The starting design is a 73-residue minibinder that lays two of its helices against hypoxanthine-guanine phosphoribosyltransferase, a purine salvage enzyme, from Methylococcaceae. All structures and outcomes here come from prediction rather than measurement.

Target: MTVDLDEIRRVESSAECLYSQTEVDQAIADVAAQVSARLADSNPLILAIMNGGVIFAGRLLPLLRFPLEMNAITATRYAGATSGGLIRWLLEPSTALSGRCVLIVDDVLDEGITLAEVIRYCHAKGAAAVYSAVLVEKDLGTTKPCQADFVALHTGNQYLFGYGMDYKDYLRNAAGIYACKQV

Starting design: GRPGRPKTLADYIEQNKVLRHLLKLIREARRKLRNIDDGDDAAERRRARRNWLRSAYRDLRVMIQRFYADQQQ

Predicted complex (target, then binder):
Amino acid sequence: MTVDLDEIRRVESSAECLYSQTEVDQAIADVAAQVSARLADSNPLILAIMNGGVIFAGRLLPLLRFPLEMNAITATRYAGATSGGLIRWLLEPSTALSGRCVLIVDDVLDEGITLAEVIRYCHAKGAAAVYSAVLVEKDLGTTKPCQADFVALHTGNQYLFGYGMDYKDYLRNAAGIYACKQV
Amino acid sequence: GRPGRPKTLADYIEQNKVLRHLLKLIREARRKLRNIDDGDDAAERRRARRNWLRSAYRDLRVMIQRFYADQQQ
Repeated sequence: MTVDLDEIRRVESSAECLYSQTEVDQAIADVAAQVSARLADSNPLILAIMNGGVIFAGRLLPLLRFPLEMNAITATRYAGATSGGLIRWLLEPSTALSGRCVLIVDDVLDEGITLAEVIRYCHAKGAAAVYSAVLVEKDLGTTKPCQADFVALHTGNQYLFGYGMDYKDYLRNAAGIYACKQV
Repeated sequence: GRPGRPKTLADYIEQNKVLRHLLKLIREARRKLRNIDDGDDAAERRRARRNWLRSAYRDLRVMIQRFYADQQQ
């Protein structure tokens, strides 16, 4: 089934710009300062969650002026699995987690199921500390199985794209954070 | 408007769309927290609203601290 590019263009053209690229980049710089204050002496292992986290990680990491190690990881939720676990790893961390200070980097804390499972995985693998940074935290009005330690921006319960967040795998490259038009 | 560093917090808020948007979201979340009806899940819903507000207030504090730090320079 092919993607309807006219739909993608309509979504992009009708969306509200919540935060410009300049505003998002300043929020990322603020997170970088907070992360540096907490983790500069910890030799952290950064786990960037693909694909959504790639842009946030790419903008954040050059601002972290201290030793760090980085892996890209890919996990997805099971869509009808018959075995245990709520996520499936497509790309696991390539570095041992035992004894490490871990910082997970993702684009959005929405329901938080994937982030919570990644946190649990890191603890199960013996990480000494696990922190998380997200570009956006949504207000859903419901409890989430985890909280983020560092948050760049906040939004209400809106359908978002840009800076890694997607509409049907498109628009991750939008230069800013946009909310889809409500119907 | 004219470019320039804001001299008062009120001017800072007027010039900073991100801060104004965060204040609006906080106000809305506080209203929703006040309006949660009693029910089976009311305590959980109040906890969710308070958790989000705590996160949002940390952001607000960071932005306000930046304003005052800039006044020192």

On binder helix 2, K17 forms a salt bridge with target E23, V18 and H21 meet target Y19, and L22 and L25 rest on target H154. Helix 3 runs from the target's D139–T143 loop, past H154, to a target helix bearing Q26, D30 and Q34. Each variant is built on the best design so far, which we call the template.

## Variant 1: K17E and A48H

Binder K17 pairs with target E23, while A48 sits against target T142. Swapped into the template, these edits severely impair predicted binding. No reliable pose emerges. A glutamate may repel target E23, and a histidine may crowd the loop, but their effects cannot be separated.

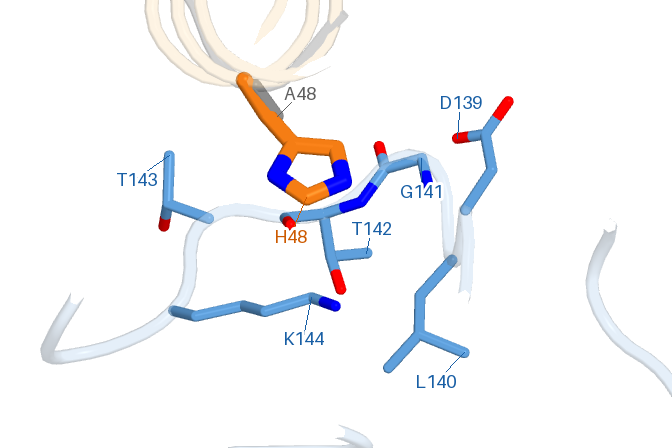
A48H laid onto the template's pose beside target D139–K144, with the old side chain gray, the new one orange and target residues blue. Here and below, any dashes link polar atoms that lie close in one sampled model; a bond that most other predictions lack is treated as absent in the text.

## Variant 2: A48S and D59S

Binder A48 touches target T142, and D59 hydrogen-bonds to and leans on target H154. Carrying both serines, the binder is expected to attach far less firmly. It cannot be placed with confidence, so there are no contacts to tell us which edit matters.

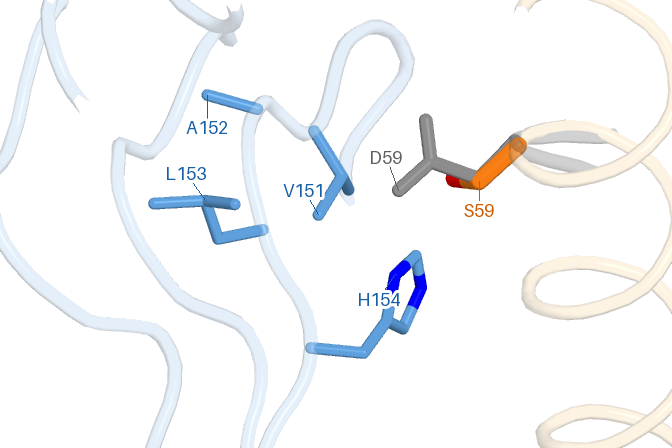
D59S laid onto the template's pose beside target V151–H154.

## Variant 3: K17R

This edit keeps the positive charge with which binder K17 engages target E23. Predicted affinity improves on the template. R17 retains the salt bridge and adds a hydrogen bond to the backbone of target L18, although binder H21 loses its bond to target Y19. Arginine's broad guanidinium group probably helps by serving two partners at once. K17R is carried forward.

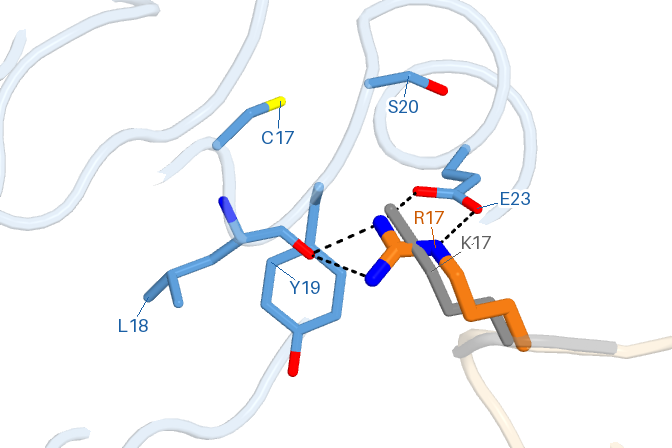
K17R with target C17–S20 and E23.

## Variant 4: W52F and D59T

Binder W52 lies across target E137, D139 and H154, and D59 bonds to that same histidine. This variant's computed affinity rises above the template's.

F52 keeps the tryptophan's partners and adds target K138. T59 still rests on target H154 but now hydrogen-bonds to the backbone of target V151. Elsewhere, binder H21 regains its bond to target Y19, N51 meets target Q147, and A56 leaves target H154. The smaller ring and branched threonine may seat helix 3 better, though neither can take sole credit. Both edits join K17R in the template.

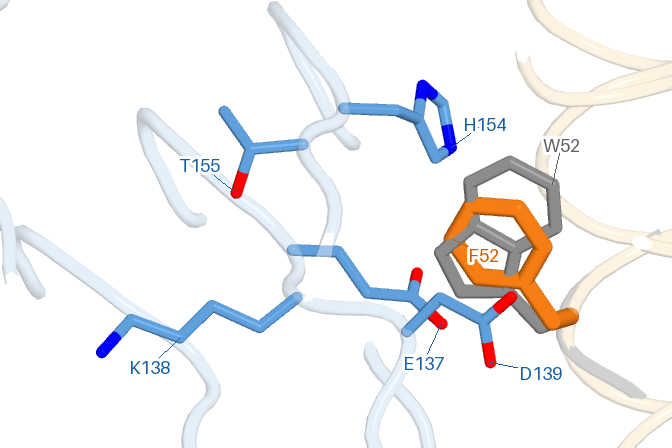
W52F with target E137–D139, H154 and T155.

## Variant 5: R47Q and R49Y

Binder R47 rests on target T143, and R49 forms a salt bridge with target D139. By prediction, this variant should bind much less tightly than the template. The binder takes a different pose, with Y49 lying against target L90 and bonding to its backbone, while Q47 finds no lasting partner. Removing both arginines plausibly releases the hold on the loop.

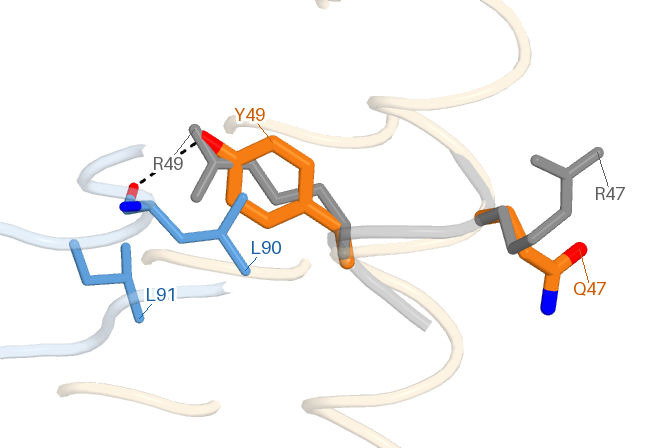
R49Y and R47Q with target L90 and L91, the old binder laid onto the new pose.

## Variant 6: E44D and R49Y

Binder E44 touches and hydrogen-bonds to target T143, while R49 pairs with target D139. With these edits in place, the modelled binder falls far short of the template. D44 only grazes target T143, and Y49 lies against target D139 and G141. Tyrosine cannot replace the charge pairing, a likely cost shared with the previous variant.

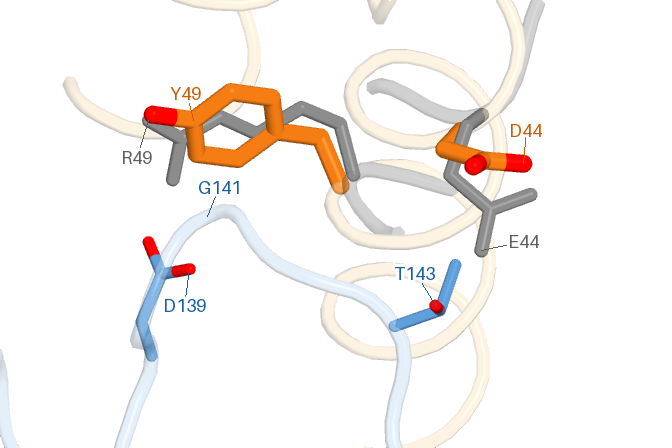
R49Y and E44D with target D139, G141 and T143.

## Variant 7: L25Q and F52Y

Binder L25 covers target H154 and T155, and F52 sits between target E137–D139 and H154. Introducing these edits sharply weakens predicted binding. No trustworthy pose results. Both add polar groups near target H154, where they may be buried without partners, but that is only an inference.

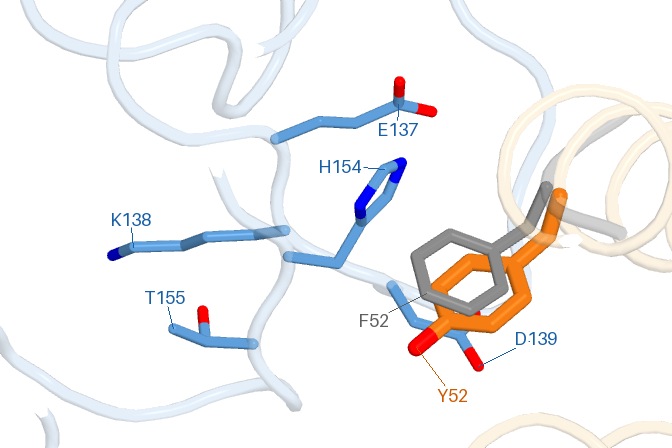
F52Y laid onto the template's pose beside target E137–D139, H154 and T155.

## Variant 8: R45L and S55G

Binder R45 only brushes target G141, whereas S55 hydrogen-bonds to target E137 and H154. With this pair, the binder is predicted to hold less firmly.

L45 stays just as peripheral, and G55 scarcely reaches target H154. Binder F52 loses target E137 and K138, and T59 trades its bond to target V151 for one to H154. The missing serine hydroxyl, along with glycine's poor helix propensity, seems the likelier cause.

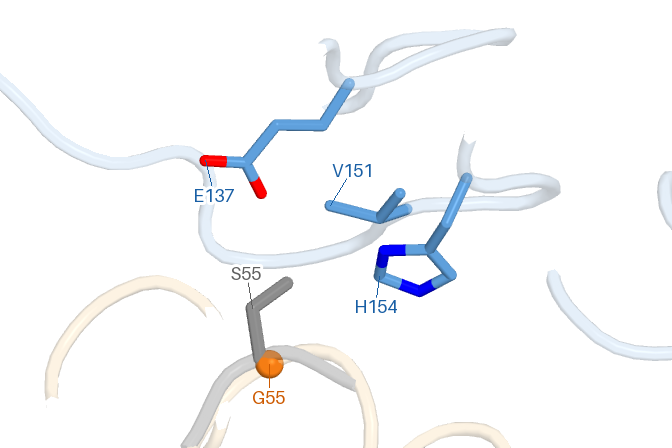
S55G with target E137, V151 and H154.

## Variant 9: R17N and F52N

Binder R17 links target L18 and E23, while F52 lies on target E137–D139 and H154. The variant's predicted affinity sinks far below the template's. Its placement is uncertain, but asparagine has neither arginine's reach and charge nor phenylalanine's broad nonpolar face, so both sites may suffer.

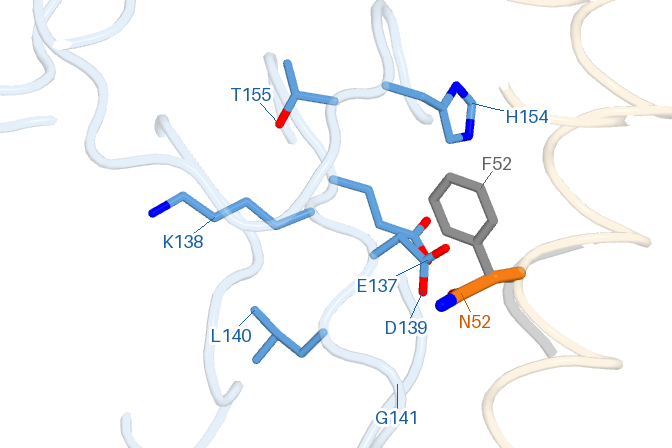
F52N laid onto the template's pose beside target E137–G141, H154 and T155.

## Variant 10: L25I and F52S

Binder L25 and F52 both contact target H154, with L25 extending to target T155 and F52 to target E137–D139. This variant is expected to bind far more loosely than the template.

I25 keeps the leucine's partners, but S52 makes only a glancing contact with target E137. The hydrogen bonds to target Y19 and V151 disappear, as does binder R47's contact with target T143. The space left by the ring is the more probable problem.

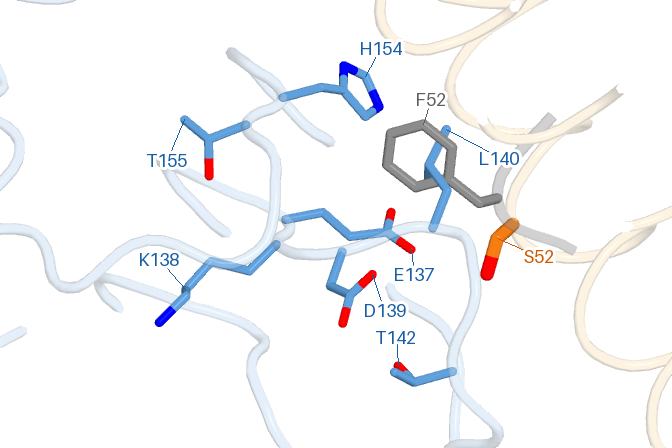
F52S with target E137–L140, T142, H154 and T155.

## Variant 11: A48V and R66N

In the template, binder A48 nestles against target G141–T143, and R66 lies along target Q26 and D30, forming a salt bridge with the latter. With both edits, the binder appears in the model to underperform the template.

V48 touches the same loop residues, while N66 offers only a hydrogen bond to target D30. Binder R47 loses target T143, and F52 loses target E137 and K138. The lost charge pair could be responsible, or valine's bulk could nudge the helix.

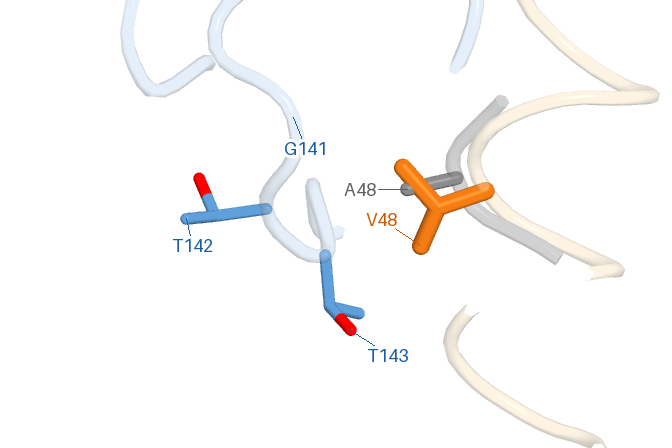
A48V with target G141–T143.

## Variant 12: L22F

Binder L22 presses on target H154 from helix 2. Placed in the template, this single edit greatly reduces predicted binding. F22 still meets target H154, but the pose shifts, separating binder N51 from target Q147 and F52 from target E137. The ring is probably too bulky to fit without displacing the binder.

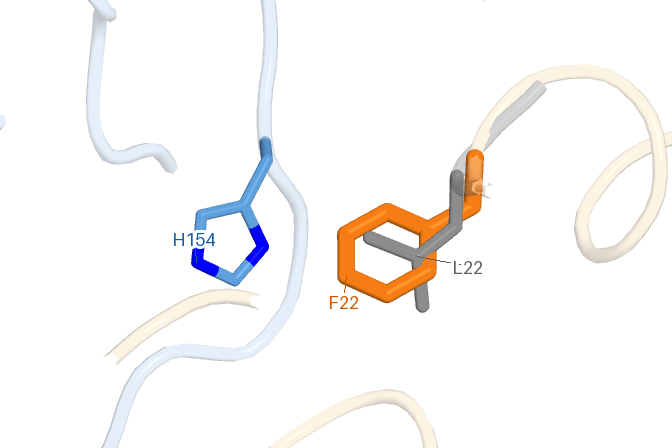
L22F with target H154.

## Variant 13: R45K

Binder R45 lies at the interface's edge, just skimming target G141. Carrying lysine, the binder is predicted to attach about as firmly as before. K45 has no persistent target contact, suggesting that arginine's light touch contributes little. The template keeps R45.

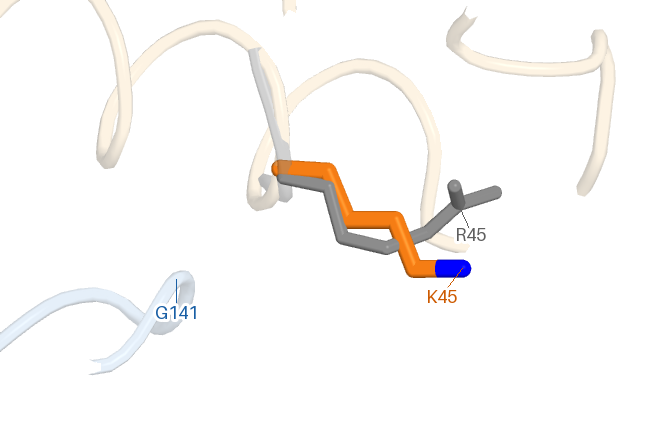
R45K with target G141.

## Variant 14: E44D

This edit shortens binder E44, which rests on and hydrogen-bonds to target T143. Computed affinity shows little departure from the template. D44 gives up the packing but keeps the hydrogen bond, which seems sufficient. That points to R49Y as the main liability in variant 6, although the two edits could interact. The template keeps E44.

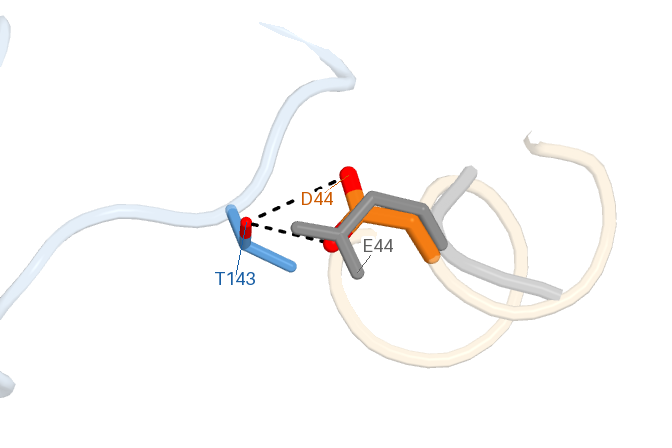
E44D with target T143.

## Variant 15: A29Y and F52H

Binder A29, on helix 2, hardly reaches target D139, while F52 spans target E137–D139 and H154. This variant's predicted affinity drops far beneath the template's.

Y29 now lies against target D139. H52 hydrogen-bonds to target E137 and D139 and touches K144, but leaves H154. Binder T59 gains a bond to target H154 as S55 loses its own, and L25 loses target T155. The new polar contacts apparently cannot repay the disrupted packing, though the added tyrosine may share the blame.

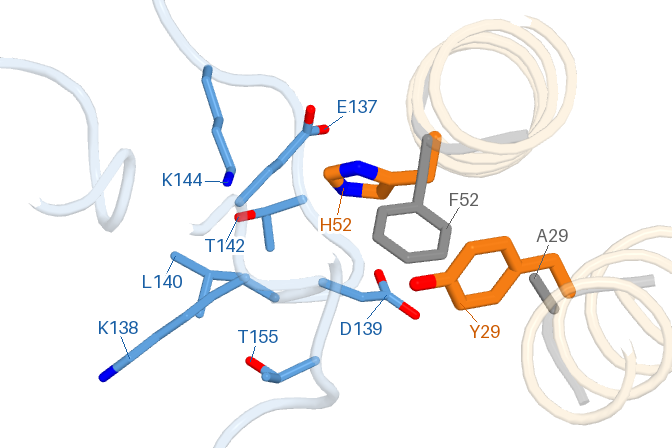
F52H and A29Y with target E137–L140, T142, K144 and T155.

## Variant 16: R49L and F52Q

Binder R49 pairs with target D139, and F52 connects that stretch to target H154. The prediction is that this variant should bind much more weakly than the template.

L49 merely brushes target L140 and G141. Q52 turns to the loop, touching target L140 and bonding to the backbones of G141 and T142. Binder E44 and S55 lose their bonds to target T143 and H154, respectively. Losing both the salt bridge and the ring probably outweighs the new bonds.

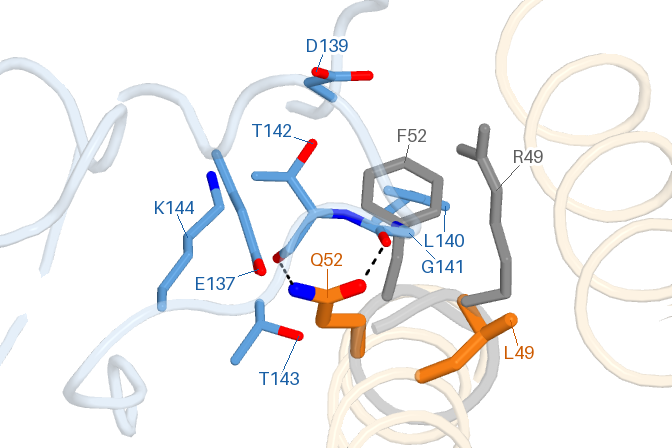
F52Q and R49L with target E137 and D139–K144.

## The resulting design

The best design is variant 4, carrying K17R, W52F and D59T. Its interface is confidently modelled, and its predicted binding is far better than the starting design's.

Final design: GRPGRPKTLADYIEQNRVLRHLLKLIREARRKLRNIDDGDDAAERRRARRNFLRSAYRTLRVMIQRFYADQQQ

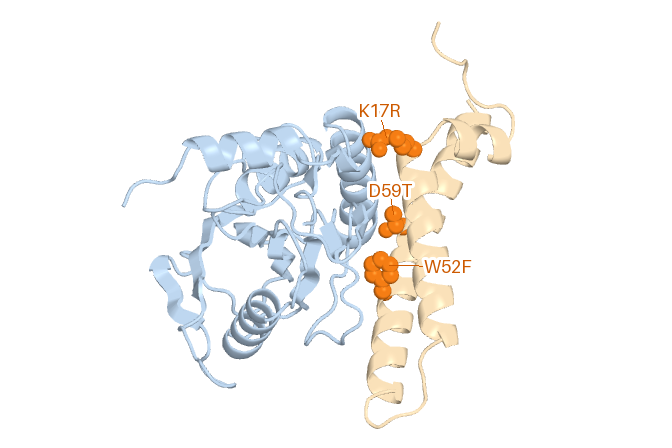
The whole final complex, with the target pale blue, the binder pale orange and side chains that differ from the start as orange spheres.

The predictions favor a snug nonpolar patch around target H154, made by binder L22, L25 and F52, with S55 bonding to target E137 and H154 and T59 to the backbone of target V151. The benefit of F52 and T59 is seen only as a pair. Around this center, they favor arginines at binder positions 17, 49 and 66, facing target E23, D139 and D30, with the cleanest evidence at 17. Binder positions 44 and 45 tolerate conservative edits.

The predictions argue against phenylalanine at binder position 22. On the less direct evidence of paired edits, they also discourage polar side chains at 52, glycine at 55, replacing the small alanine at 48, and giving up any of the salt bridges, even for a new hydrogen bond.